The target is the hyaluronate-oligosaccharide-specific IIA component of a Lactobacillus PTS system.

Target sequence: MKYDVCIIGHGNFPSGIRSAVKLIAGTCDRITCFNLNEETTHEQFEKDIDQYLKAHDNVIFFADMIGGAPYQIVAKKILLQNDKNKCVVAGVSLNLVLDIYLKNMSDQLTTQNIDEVIMHVITESKSLMKEITCRKDLEKEC

Starting binder: VSEADADAVRGHRWIYERLLRLYLASKGDPDLRRRVRRNLRRWGRRYRRAARRTYGEDVEVMV

This is the structural model for those sequences.
């Protein structure tokens, strides 16, 4: 079964990630975005989330940062409703979103394996975060 | 082999492999399959060039 994907976050983080997915893969099908902006933001965002949650069953949410309003709003609703068909992954990178999205589109995700796959992708994504620097050679002081 | 060059090979391979899997799974959706194939070919060529430049290897890709 394929999941719907929803990206949530501050400013243009969600639409920015979706645009990069489309550029790299040639598709952003099944990706919905909710951008939290400054002025009309929390009440309208929550209403949009409520409509989305009612219209979709199996959903993977990607949130820009843990503990921000987009994350808190969705996480609270999923937990209060005891909704076992939905989850939130927070603190995401482009690599993490791409990996899970492309696995979903390739029919690699099931309701039985989703949490194990997400855990594995989170672990792998940490290893894809890297600093390159000339300072590594300075560990050897005389 | 520079660390930046090794990173390029790893990054291009990572994307290519995932697009290949999507392409193989998309045979029931002709429009999606066409869009994915274009990007699969692009990343396949990038991966092949990077592997050759960095390691002198000719990797097989769907192009």
């Amino acid at each position: 079964m394929k999941y719907d994907v929803c990206i949530i976050g501050h400013g243009n983080f969600p639409s920015g990630i979706r645009s990069a997915v489309k550029l790299i893969a040639g598709t952003c099908d099944r990706i919905t975005c909710f951008n939290l902006n400054e002025e009309t933001t929390h009440e309208q965002f929550e209403k949009d989330i409520d409509q989305y949650l009612k219209a979709h069953d199996n959903v993977i949410f990607f949130a820009d940062m843990i503990g921000g309003a987009p994350y808190q709003i969705v996480a609270k609703k999923i937990l209060l409703q005891n909704d076992k068909n939905k989850c939130v992954v927070a603190g995401v990178s482009l690599n993490l979103v791409l990996d899970i999205y492309l696995k979903n589109m390739s029919d690699q995700l099931t309701t039985q394996n989703i949490d194990e796959v997400i855990m594995h992708v989170i672990t792998e994504s940490k290893s894809l975060m890297k600093e390159i620097t000339c300072r590594k050679d300075l560990e050897k002081e005389c | 082999v520079s660390e930046a060059d090794a990173d390029a090979v790893r990054g291009h391979r990572w994307i290519y492999e995932r697009l290949l899997r999507l392409y193989l799974a998309s045979k029931g959706d002709p429009d999606l399959r066409r869009r994915v194939r274009r990007n699969l070919r692009r990343w396949g060529r990038r991966y092949r060039r990077a592997a050759r430049r960095t390691y002198g290897e000719d990797v097989e890709v769907m192009v």

Every structure and binding outcome here is computed, and none is measured.

## Position 35

We begin with leucine in place of the binder's Arg35, which hydrogen-bonds to the target's Gly26 backbone and Thr27 and forms a salt bridge with its Asp29. Compared with the reference, our best design so far, this mutant shows a predicted loss of affinity. Leucine only grazes target Ala25 and Gly26, probably because this polar loop offers little to a short, oily side chain.

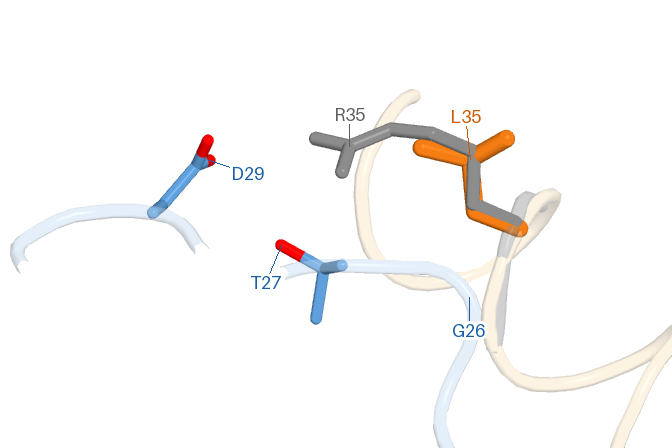
Leucine in place of Arg35 near target Gly26, Thr27 and Asp29, with the old side chain gray, the new one orange and target residues blue. The close-ups each come from a single predicted structure, whose polar contacts are dashed; the discussion ignores those that don't recur across predictions.

## Position 32

Next comes phenylalanine in place of Leu32, which rests against target Thr27 and Met105. Per the model, binding moves downward. The ring keeps those partners, but binder Arg35 loses its hydrogen bond to Thr27, so the extra bulk may fit poorly in these surroundings.

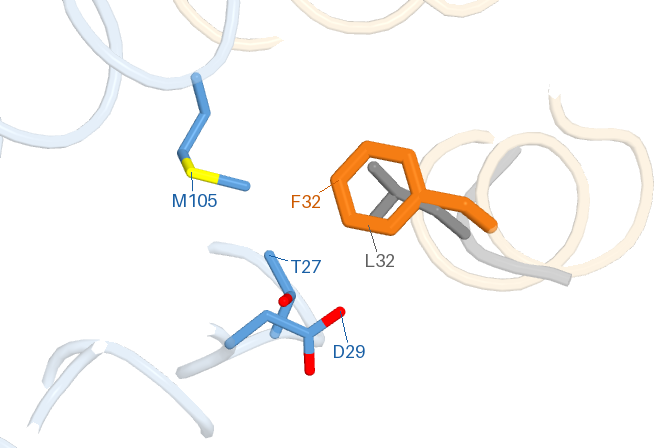
Phenylalanine in place of Leu32, with target Thr27, Asp29 and Met105.

## Positions 22 and 32

Now the same phenylalanine comes with alanine in place of Leu22, which touches target Met105 and hydrogen-bonds to Ser106 through its backbone. This mutant is expected to bind more strongly, and it becomes the reference. Ala22 sits against target Leu102, Phe32 keeps Thr27 and Met105, and binder Trp14 gains a hydrogen bond to target Glu124. Shrinking residue 22 may make room for the ring, though we never see alanine alone.

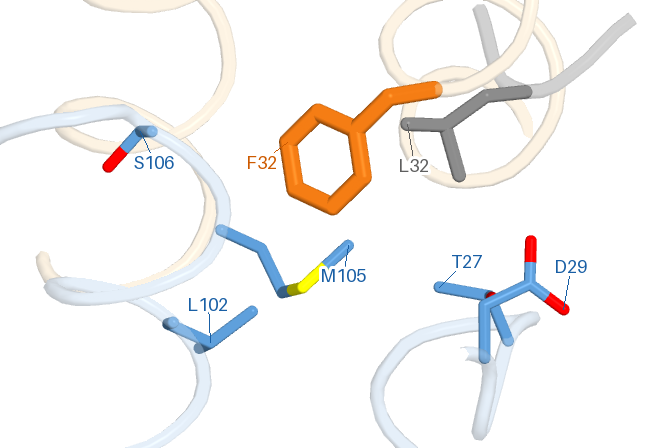
Phenylalanine in place of Leu32, with target Thr27, Leu102 and Met105.

## Positions 18 and 26

We try methionine in place of Arg18 and alanine in place of Ser26. The arginine forms salt bridges with target Asp99 and Glu124, while the serine brushes Ser106. The predicted outcome is a loss of binding. Met18 lies against target Leu98, Asp99 and Leu102, and Ala26 against Ser106. That packing probably cannot repay the missing salt bridges, although either swap could be responsible.

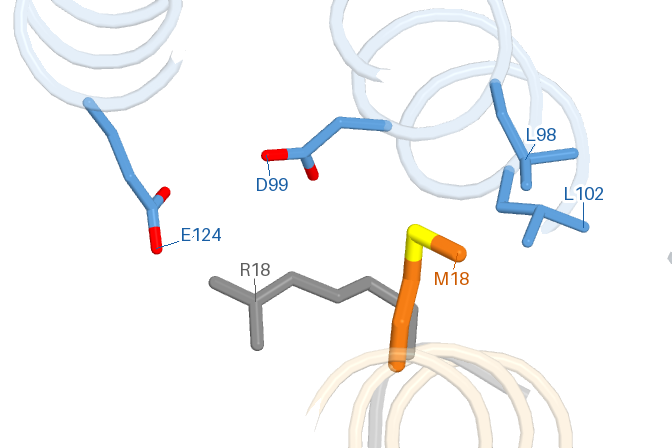
Methionine in place of Arg18, with target Leu98, Asp99, Leu102 and Glu124.

## Positions 22 and 42

Here we have threonine in place of Ala22, which touches target Leu102, and lysine in place of Arg42, which has no lasting contact. Computed affinity falls far below that of the reference. Thr22 still meets Leu102, but binder Leu19 no longer does, and Lys42 only grazes target Leu23. A branched residue may crowd position 22, but the swaps are not separated.

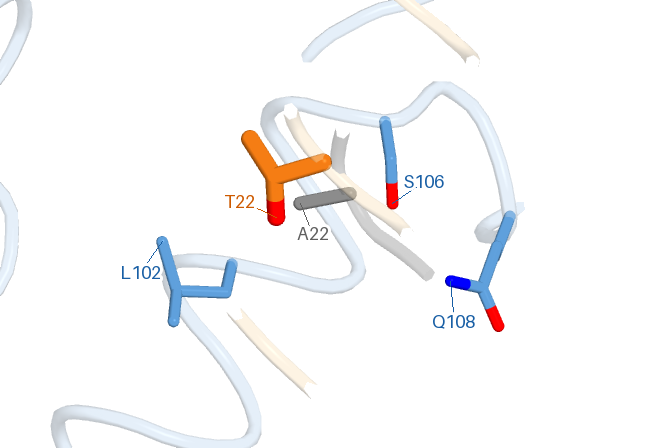
Threonine in place of Ala22, with target Leu102, Ser106 and Gln108.

## Position 36

Consider isoleucine in place of Val36, which skims target Ala25 and Thr27. Modelled binding moves upward, and we keep the swap. Isoleucine itself touches no more, but binder Arg10 and Trp43 gain hydrogen bonds to the backbones of target Ser127 and Ile24, respectively, and Phe32 reaches target Ser106. The added carbon may subtly reseat the helices.

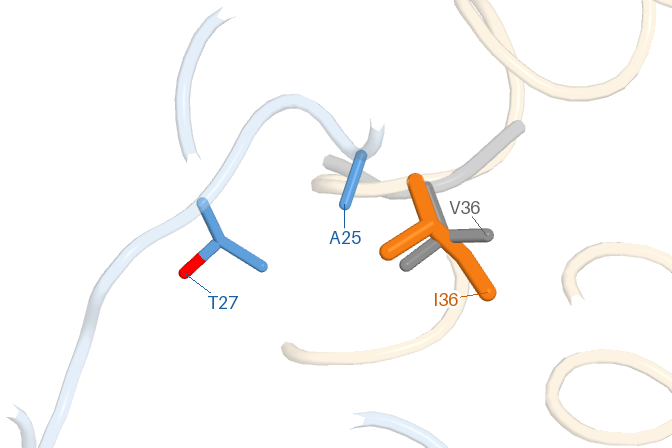
Isoleucine in place of Val36, with target Ala25 and Thr27.

## Positions 3 and 18

We put aspartate in place of Glu3 and lysine in place of Arg18. Glu3 lies against target Ile132 and pairs with Lys130, and Arg18 pairs with target Asp99 and Glu124. Binding is predicted to be on par with the reference, which stays. Lysine preserves arginine's salt bridges, while the shorter Asp3 loses its bridge, suggesting that one matters little.

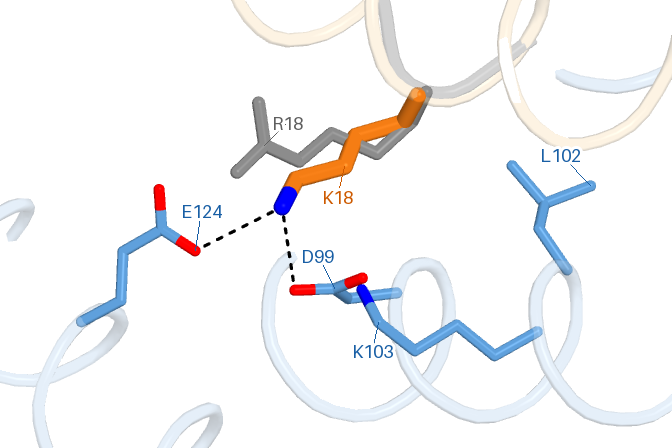
Lysine in place of Arg18, with target Asp99, Lys103 and Glu124.

## Positions 15, 18, 32 and 35

This mutant has methionine in place of Ile15, serine in place of Arg18, aspartate in place of Phe32 and lysine in place of Arg35. On the target, the old residues respectively graze Ile24, pair with Asp99 and Glu124, cover Thr27, Met105 and Ser106, and pair with Asp29. The computed outcome is a large loss of binding. No reliable bound structure emerges, so we cannot read contacts. Removing the charge at 18 and setting an acid against Met105 are plausible causes.

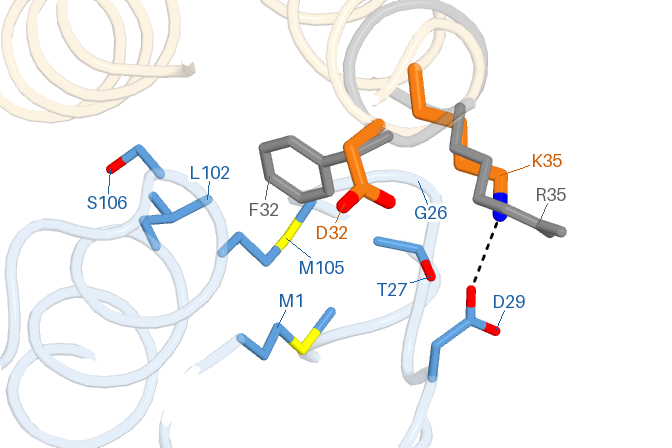
Aspartate in place of Phe32 and lysine in place of Arg35, with target Thr27, Asp29 and Met105.

## Position 18

Now we take lysine in place of Arg18 alone, at the site facing target Asp99 and Glu124. Predicted affinity is essentially unchanged, and the reference stays. The salt bridges survive, so positive charge seems to matter more than which residue supplies it.

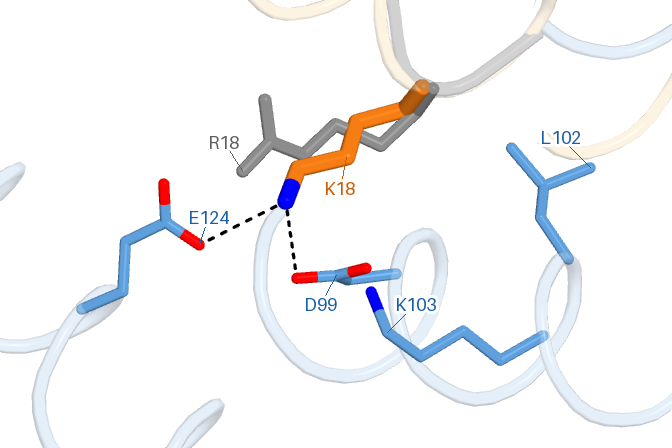
Lysine in place of Arg18, with target Asp99, Leu102, Lys103 and Glu124.

## Position 62

Next is glutamate in place of Met62, a loop residue with no persistent target contact. Per the model, binding moves neither up nor down, so we keep the reference. Glutamate finds no partner either, which likely explains the indifference.

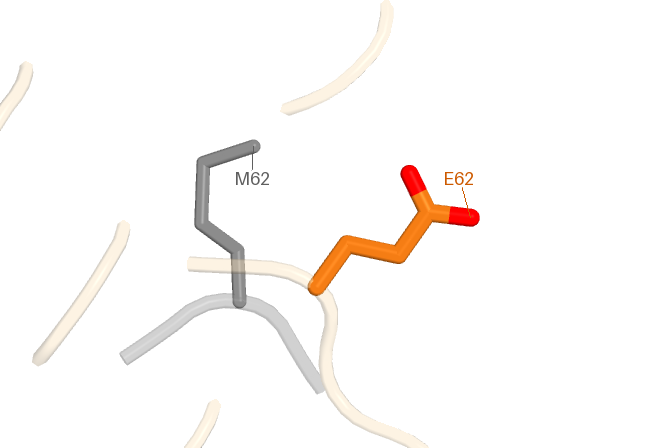
Glutamate in place of Met62, with no target residue near enough to draw.

## Positions 3, 11, 22 and 32

We put alanine in place of both Glu3 and Gly11, and leucine in place of both Ala22 and Phe32. Glu3 pairs with target Lys130, Gly11 has no regular partner, Ala22 touches Leu102, and Phe32 covers Thr27, Met105 and Ser106. This mutant is expected to bind far more weakly. Ala3 loses the salt bridge, Leu22 turns to Met105, and binder Trp14 leaves target Leu128. Undoing the alanine and phenylalanine pairing probably contributes, though no swap is isolated.

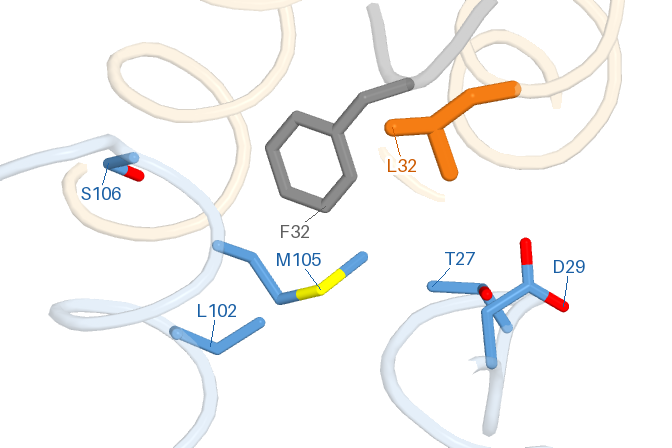
Leucine in place of Phe32, with target Thr27, Met105 and Ser106.

## Position 26

Take histidine in place of Ser26, a loop residue now resting on target Ser106. The modelled outcome is a loss of binding. Histidine holds no steady contact, so perhaps a small residue suits this turn better.

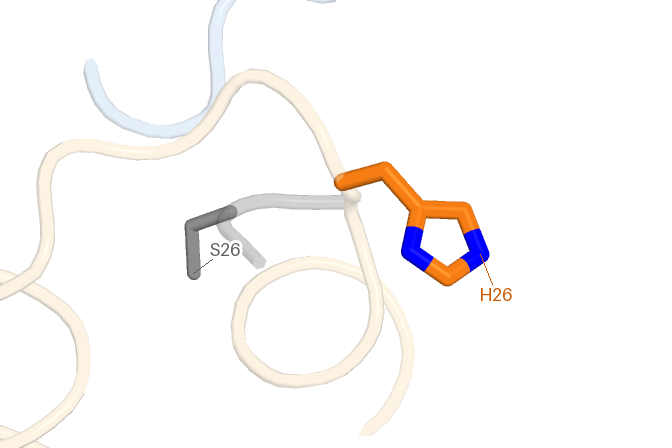
Histidine in place of Ser26, with the old binder overlaid on the new pose and no target residue near enough to draw.

## Positions 14, 18, 36 and 43

Here are arginine in place of Trp14, lysine in place of Arg18, leucine in place of Ile36 and tyrosine in place of Trp43. On the target, Trp14 covers Asn95, Asp99 and Leu128, Arg18 pairs with Asp99 and Glu124, Ile36 skims Ala25 and Thr27, and Trp43 hydrogen-bonds to the Ile24 backbone. Against the reference, predicted affinity drops sharply. Arg14 keeps only Leu128, Lys18 loses Glu124, and Tyr43 touches Ile24 without the hydrogen bond. Lysine alone is tolerated, so suspicion falls on the other swaps, especially the loss of the broad tryptophan rings.

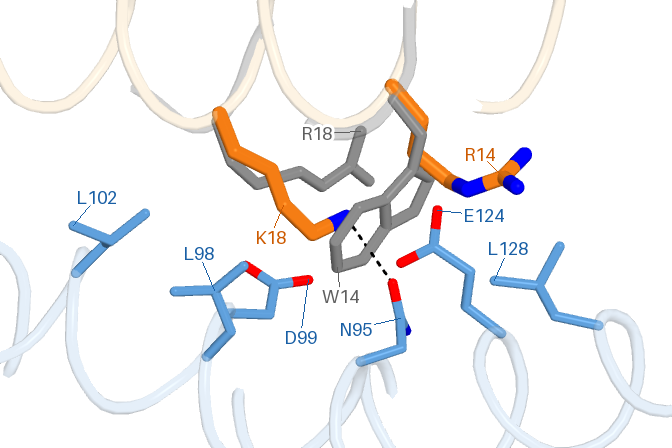
Arginine in place of Trp14 and lysine in place of Arg18, with target Asn95, Asp99, Glu124 and Leu128.

## Positions 3, 21, 25 and 35

We combine aspartate in place of Glu3, asparagine in place of both Arg21 and the binder's Ala25, and lysine in place of Arg35. Glu3 pairs with target Lys130, Arg21 grazes Gln108, Ala25 rests on it, and Arg35 pairs with target Asp29. Computed binding moves upward, making this the reference. Asn21 hydrogen-bonds to Gln108, Asn25 lies against it, Lys35 keeps the salt bridge, and Asp3 loosens. Matching amide with amide at Gln108 may help, but the credit belongs to the set.

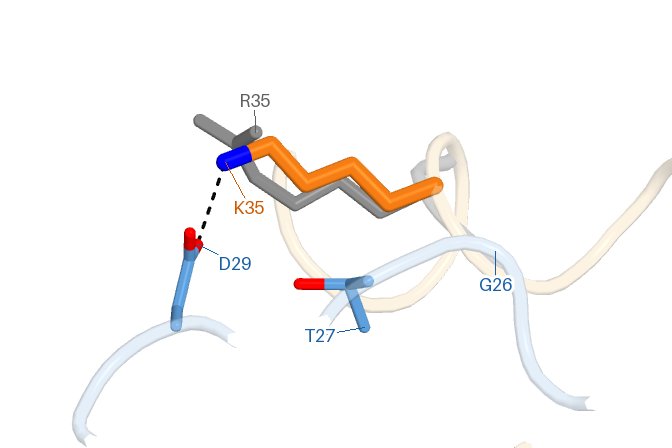
Lysine in place of Arg35, with target Gly26, Thr27 and Asp29.

## Positions 22, 25, 26 and 35

Now we have serine in place of Ala22, arginine in place of Ser26, and leucine in place of both Asn25 and Lys35. The old residues meet target Leu102, Ser106, Gln108 and Asp29, respectively. Binding is expected to be far weaker than for the reference. Ser22 hydrogen-bonds to the Leu102 backbone and Arg26 pairs with target Asp107, yet Leu35 cannot pair with Asp29, and binder Asn21 loses its bond to Gln108. Those losses may outweigh the gains.

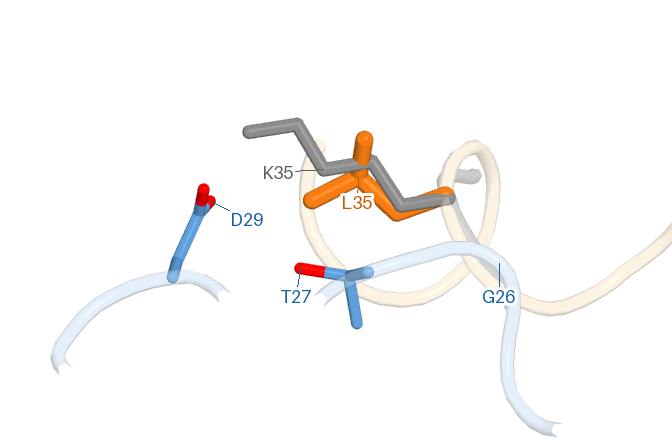
Leucine in place of Lys35, with target Gly26, Thr27 and Asp29.

## Position 26 again

We try arginine in place of Ser26 alone, at the contact with target Ser106. The predicted outcome is a loss of binding. This time arginine finds no stable partner, and the binder's Asp29 loses its salt bridge to target Lys2. As with histidine, bulk may unsettle the loop.

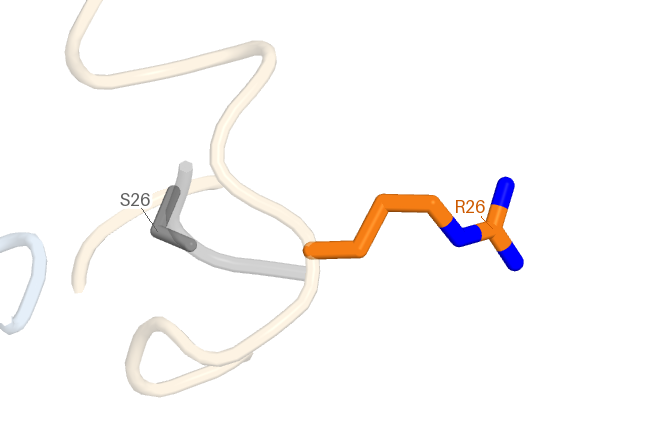
Arginine in place of Ser26, with the old binder overlaid on the new pose and no target residue near enough to draw.

## What the target wants

The best design carries Asp3, Asn21, Ala22, Asn25, Phe32, Lys35 and Ile36. It is predicted to bind far better than the starting binder, with a confidently modelled interface.

Final binder: VSDADADAVRGHRWIYERLLNAYLNSKGDPDFRRKIRRNLRRWGRRYRRAARRTYGEDVEVMV

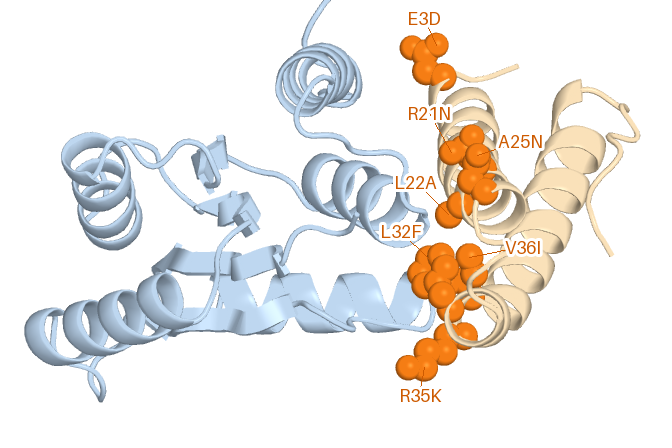
The final complex, with the target pale blue, the binder pale orange and the changed side chains as orange spheres.

The predictions favor arginine or lysine at binder position 18, facing target Asp99 and Glu124, and at 35, facing target Asp29. They favor alanine at 22 together with phenylalanine at 32, against target Leu102 and Met105, with isoleucine at 36 and serine at 26. Asparagines at 21 and 25 appear to suit target Gln108, though they are supported only as part of a group.

Binder Trp14, on target Asn95, Asp99 and Leu128, and Trp43, on Ile24, look worth keeping. Never varied, binder Asp7, Arg10, Leu19, Asp29 and Asn39 also hold contacts. Positions 3 and 62 seem more forgiving.

The predictions argue against uncharged residues at 18 or 35, bulky ones at 26, and anything larger than alanine at 22 when phenylalanine occupies 32.